The target is a Stenotrophomonas protein containing a transcriptional coactivator p15 (PC4) C-terminal domain. Its binding site combines β-strands, which display arginines among aromatic and acidic residues, with an adjoining loop rich in glycine and proline.

Target sequence: MFEYQDWTFNANGRTLVARVELDGDGGGTINRYRLTPGPAQSGLCIKVASQEEAAKRLETEVEKLLGPEW

The starting binder is an antibody Fv: VH: EVQLVQSGAEVKKPGASVKVSCKASGYTFTNHDMHWVRQAPGQGLEWIGGIVPVTGSAKYRQKFQGRVTMTADTSTSTVYMELSSLRSEDTAVYYCAREYDSDISEYFYLALDVWGQGTLVTVSS VL: DVQVTQSPSSLSASVGDRVTITCRSSQSPNPPNLIYSLSWYLHKPGKAPQLLIYEVSYRFSGVPDRFSGSGSGTDFTLTISSLQPEDFATYYCMQGTNMNGTFGQGTKVEIK

Every structure and binding outcome here comes from computation rather than experiment. Binder residues carry H: for the heavy chain or L: for the light chain, and target residues have no prefix. Numbering runs sequentially along each chain, not by an antibody scheme. Each step modifies the template, the best design so far, and is compared with it.

## Step 1: H:D33T

H:D33T, in CDR-H1, gives a predicted loss. The aspartate forms salt bridges with R19 and R32 on the target's strands. The variant cannot be placed reliably, but threonine is neutral, so lost charge pairing is a plausible cause.

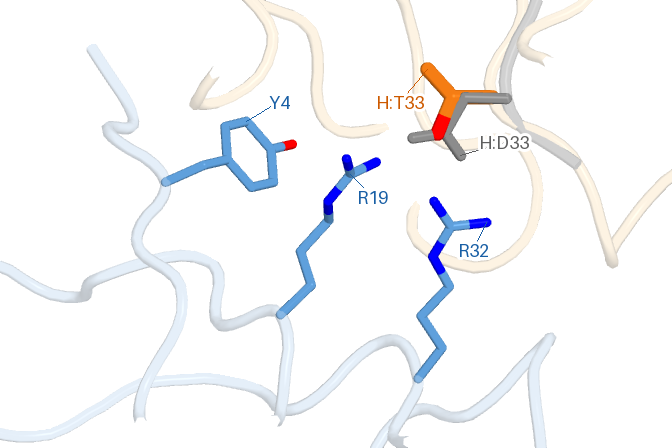
H:D33T beside Y4, R19 and R32, with the old side chain gray, the new one orange and target residues blue. The close-ups each come from a single predicted structure, whose polar contacts are dashed; the text follows the consensus of the predictions, so the two can differ.

## Step 2: H:S102D and H:F108L

Combining H:S102D and H:F108L in CDR-H3 makes binding far less likely, by the model. In the template, H:S102 has a backbone hydrogen bond with R34, while H:F108 lies against D6, V17, A18, R19, R32, Y33 and R34. Leucine may cover this broad patch less well than a flat ring. With the new complex uncertain and the substitutions made together, neither can be singled out.

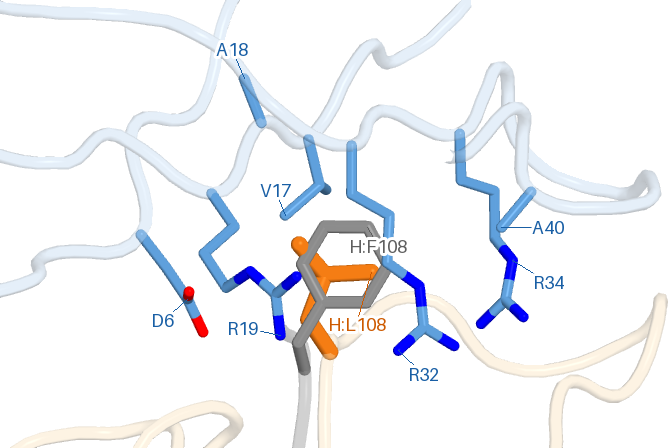
H:F108L among D6, V17, A18, R19, R32, R34 and A40.

## Step 3: H:S102R

A predicted loss follows from H:S102R alone. Serine's backbone hydrogen bond puts this position close to R34, where a long, positive arginine could bring crowding or repulsion. No dependable structure is available to check that inference.

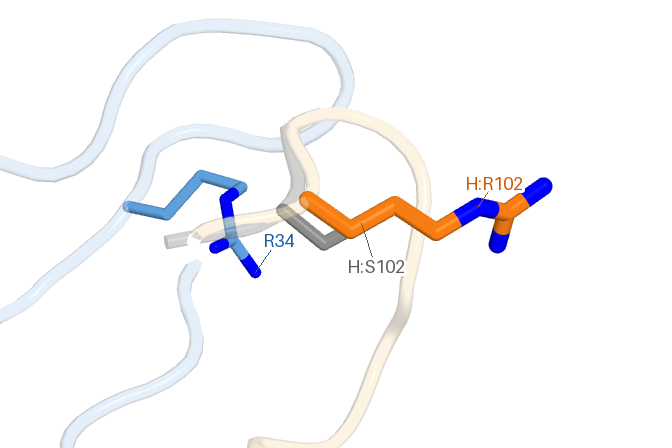
H:S102R next to R34.

## Step 4: H:S105Y

H:S105Y, in CDR-H3, leaves predicted binding about level, and the template stays. Serine makes backbone hydrogen bonds with R34 and T36; tyrosine keeps the one with R34. The T36 bond appears dispensable, and the ring finds no new partner.

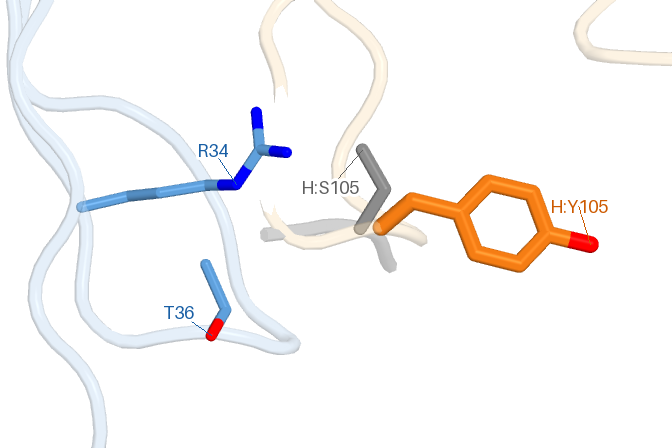
H:S105Y with R34 and T36.

## Step 5: H:T30S and H:S57Y

With H:T30S in CDR-H1 and H:S57Y in CDR-H2, the design is less likely to bind, by the model. H:T30 only grazes G43, whereas H:S57 rests against F2 and hydrogen-bonds to E21. A bulky tyrosine might disrupt that arrangement, though the variant's placement is unresolved and either substitution could contribute.

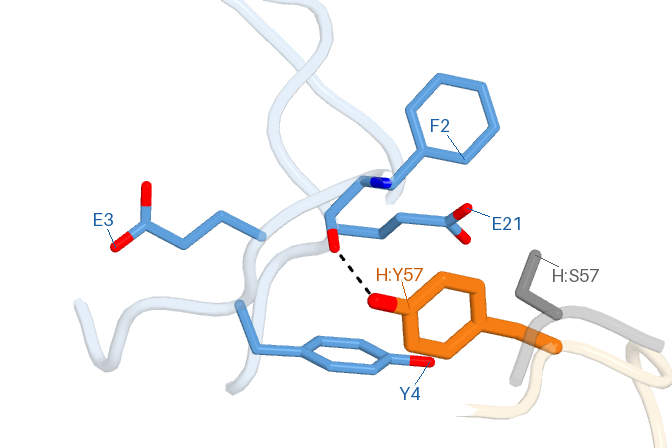
H:S57Y near F2, E3, Y4 and E21.

## Step 6: H:E99R

Reversing a CDR-H3 charge with H:E99R brings a predicted loss. The glutamate forms a salt bridge with R19. Although the model cannot position the variant with confidence, arginine would presumably turn that attraction into repulsion.

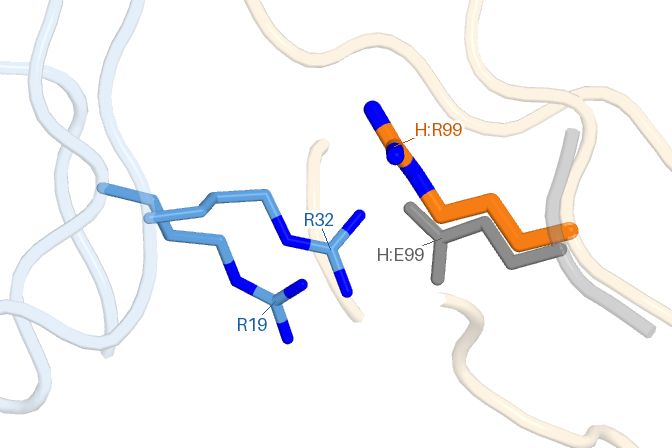
H:E99R alongside R19 and R32.

## Step 7: H:V54I

The prediction is essentially unchanged by H:V54I in CDR-H2, which is not kept. Both side chains touch G43 in the target's loop, so the extra carbon seems to add little. Elsewhere, H:S105 loses its backbone hydrogen bond with T36.

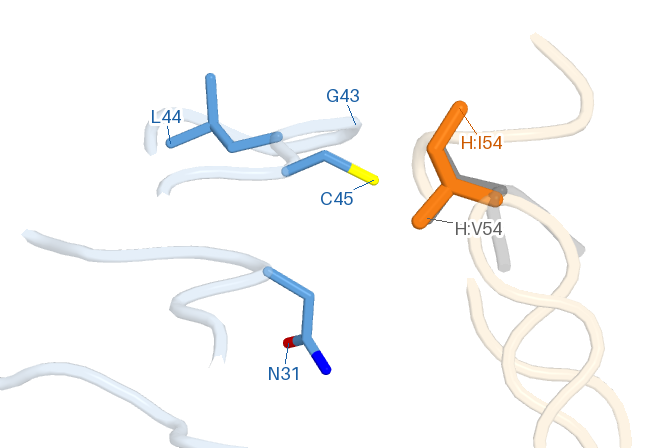
H:V54I with target residues N31, G43, L44 and C45.

## Step 8: H:D103K

H:D103K, another CDR-H3 charge reversal, is about neutral in the model and is not carried forward. Both residues lie against G38 and bond to it backbone to backbone, which may explain why charge matters little here. Lysine also reaches P39. Nearby, H:D101 gains packing and a hydrogen bond with A40, while H:S102 loses its bond with R34.

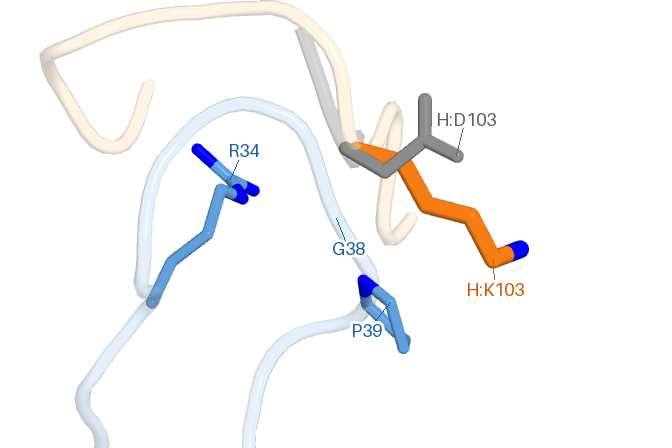
H:D103K beside R34, G38 and P39.

## Step 9: H:D33A

Back in CDR-H1, H:D33A produces a large predicted loss. Alanine cannot replace the salt bridges with R19 and R32, and no reliable complex emerges. Both neutral replacements fare worse than aspartate, suggesting that its charge matters; threonine's size or polarity may soften the cost.

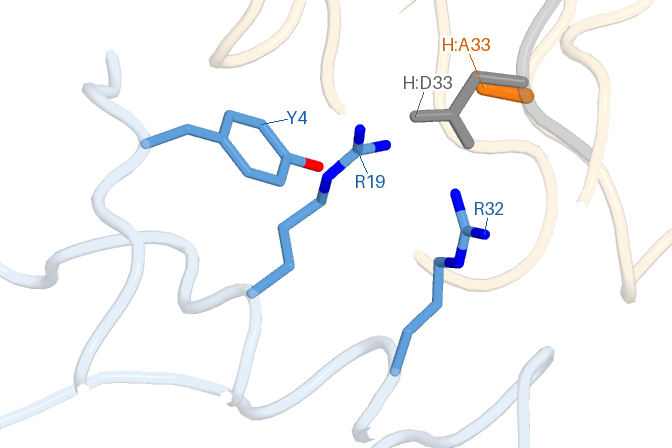
H:D33A near Y4, R19 and R32.

## Step 10: L:N98W

In CDR-L3, L:N98W yields a large predicted gain and enters the template. Like asparagine, tryptophan contacts Y4, but its broad indole probably offers that aromatic ring a better packing surface.

The heavy chain adjusts too. H:T55 now touches and hydrogen-bonds to E21, and H:Y107 meets V17. H:D103 stops packing against G38, and the backbone hydrogen bonds of H:N31 with S42 and H:S105 with T36 disappear. Some of the benefit may therefore arise away from the substitution itself.

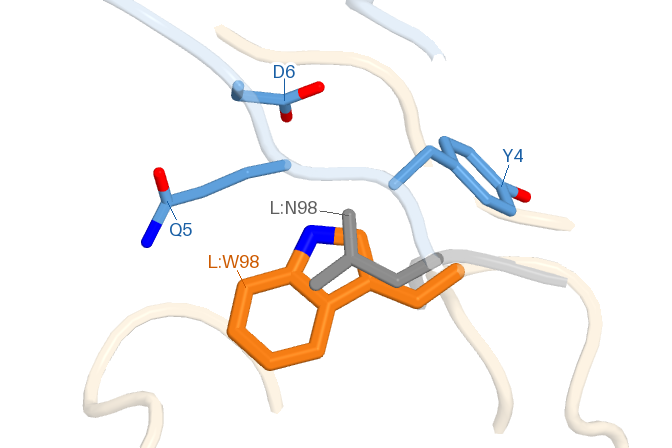
L:N98W with Y4, Q5 and D6.

## Step 11: H:V52T and H:L110E

Together, H:V52T in CDR-H2 and H:L110E in CDR-H3 make binding more likely, by the model, and both are kept. Threonine, similar in shape to valine, retains the template's contact with target N31 and adds a hydrogen bond to Y4. H:L110 has no consistent partner, but glutamate there forms a salt bridge with R19 as H:E99 gives up its own.

Backbone hydrogen bonds appear between H:S57 and Y4 and between H:E106 and T36, while the bond between H:D103 and G38 goes. Both substitutions add plausible polar interactions, so their shares of the credit remain unknown.

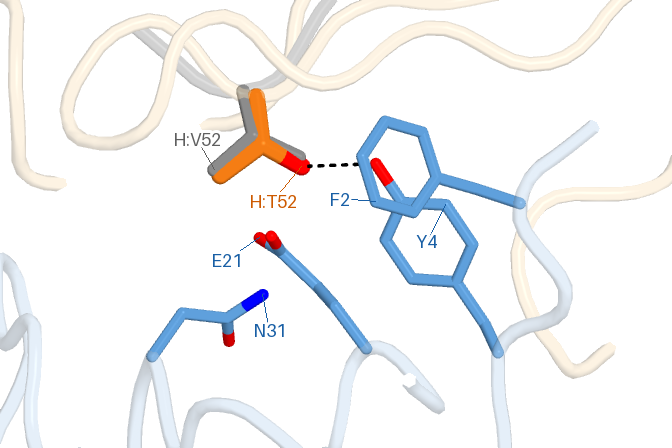
H:V52T among target residues F2, Y4, E21 and N31.

## Step 12: H:T52N

Changing the new threonine with H:T52N causes a large predicted loss. Asparagine bonds to the backbone of S42 in place of the contacts with Y4 and target N31, and the binder shifts. H:D103 regains its G38 bond, but H:S57 loses its bond with Y4, H:K59 its packing there, and H:E106 its bond with T36. Since valine and threonine both do better, a compact, β-branched shape seems more useful here than polarity alone.

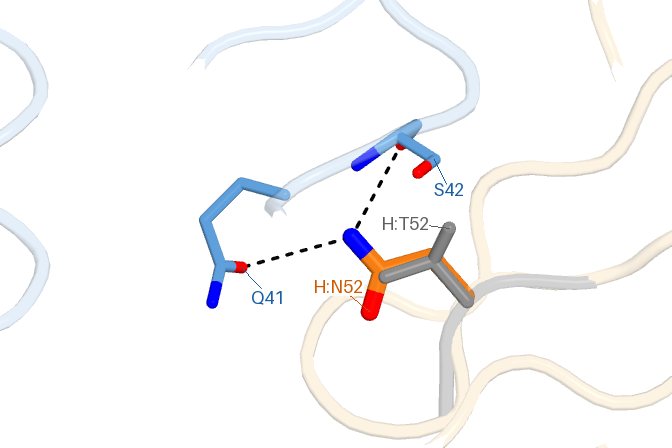
H:T52N near Q41 and S42, with the old binder overlaid on the new pose.

## Step 13: H:E106Y

The CDR-H3 substitution H:E106Y gives a predicted gain and joins the template. Tyrosine preserves the backbone hydrogen bond with T36 and adds contact with P37. Aromatic rings often sit favorably against proline, a likely explanation here. In addition, H:S57 settles against E21, and H:S105 bonds backbone to backbone with G38.

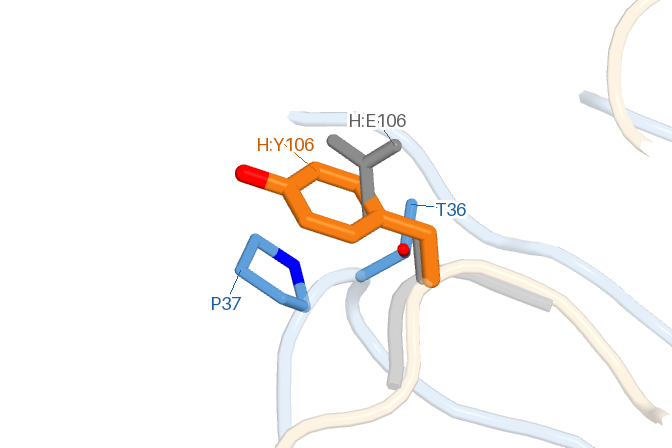
H:E106Y beside T36 and P37.

## Step 14: H:S57G and H:S105G

By the model, a design with H:S57G and H:S105G is far less likely to bind. H:G105 keeps the backbone bonds with R34 and G38. H:G57, however, only brushes F2, Y4 and E21, giving up serine's packing and hydrogen bonds, and H:T55 parts from C45. The contacts point toward the CDR-H2 change, although either glycine could also loosen its loop.

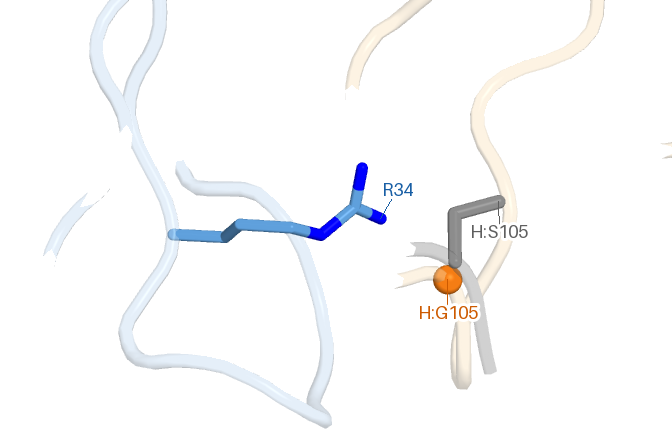
H:S105G next to R34.

## Step 15: H:F108V and L:W98Y

Pairing H:F108V with L:W98Y results in a large predicted loss. Valine makes no lasting contact where phenylalanine spans the strands, and tyrosine retains Y4 and Q5 but lacks tryptophan's contact with D6. CDR-H2 also loses contacts, and new ones, including a salt bridge from H:D33 to R19, do not compensate. Reduced surface coverage is a reasonable explanation, though the cost cannot be divided between the substitutions.

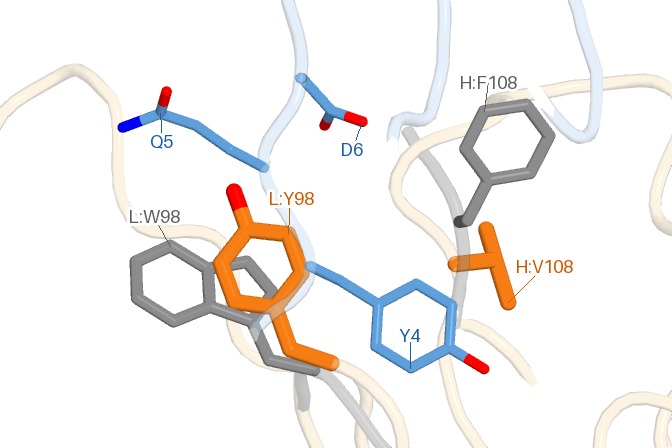
H:F108V and L:W98Y with Y4, Q5 and D6, the old binder superimposed on the new pose.

## Step 16: H:V54R and L:W98T

H:V54R with L:W98T leaves the design much less likely to bind, by the model. Arginine trades valine's packing against G43 and L44 for a hydrogen bond to Q41. L:T98 touches Y4 and target N31 and bonds to R19, but misses Q5 and D6. The binder moves, and H:T52 exchanges Y4 and target N31 for S42. Either substitution could drive this rearrangement, in which new hydrogen bonds apparently fail to offset the lost fit.

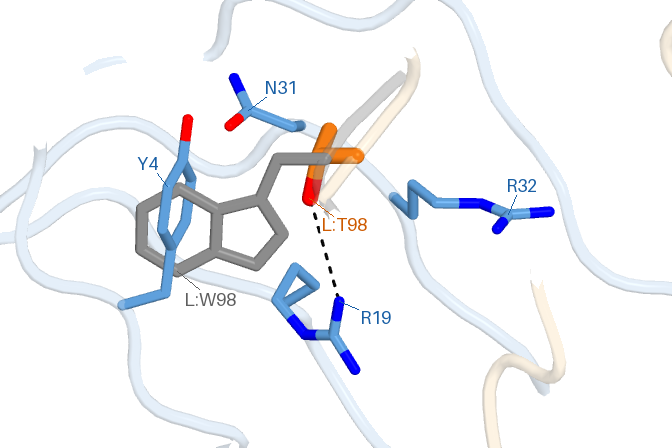
L:W98T near target residues Y4, R19, N31 and R32, with the old binder overlaid on the new pose.

## The resulting design

The best design comes from step 13 and carries H:V52T, H:E106Y, H:L110E and L:N98W. It shows a large predicted gain over the start, with a confidently modelled interface.

Final sequence: VH: EVQLVQSGAEVKKPGASVKVSCKASGYTFTNHDMHWVRQAPGQGLEWIGGITPVTGSAKYRQKFQGRVTMTADTSTSTVYMELSSLRSEDTAVYYCAREYDSDISYYFYEALDVWGQGTLVTVSS VL: DVQVTQSPSSLSASVGDRVTITCRSSQSPNPPNLIYSLSWYLHKPGKAPQLLIYEVSYRFSGVPDRFSGSGSGTDFTLTISSLQPEDFATYYCMQGTWMNGTFGQGTKVEIK

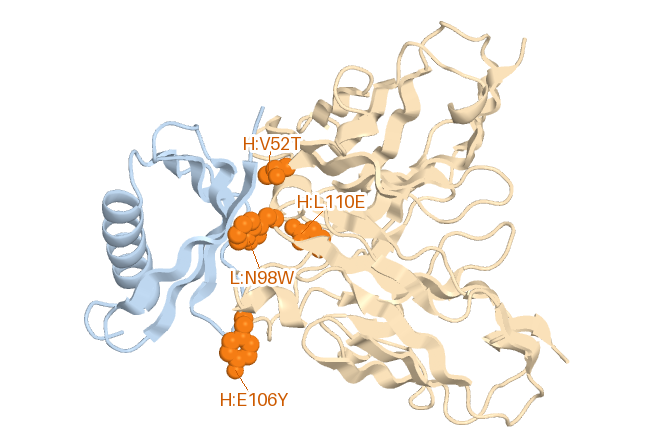
The whole final complex, with the target pale blue, the binder pale orange and side chains that differ from the start as orange spheres.

## What the target wants

The predictions favor aromatic side chains spread across the site: tryptophan at L:98 against Y4, Q5 and D6, and tyrosine at H:106 against P37. Phenylalanine at H:108 covers the strands around R19 and R32, though its replacements are tested only alongside other substitutions.

They also favor acids facing the target's arginines, with H:D33 and H:E99 at R32, H:E110 at R19, and H:D101 at R34. In CDR-H2, the small hydroxyl-bearing residues H:T52, H:T55 and H:S57 suit the surface around Y4 and E21.

By the model, the changes to avoid are neutralizing H:D33, placing arginine at H:99 or H:102, and putting asparagine at H:52. Paired substitutions also argue, less directly, against shrinking H:F108 or L:W98 and against glycine or tyrosine at H:57. Isoleucine at H:54, lysine at H:103 and tyrosine at H:105 are tolerated in the starting design but offer no predicted gain.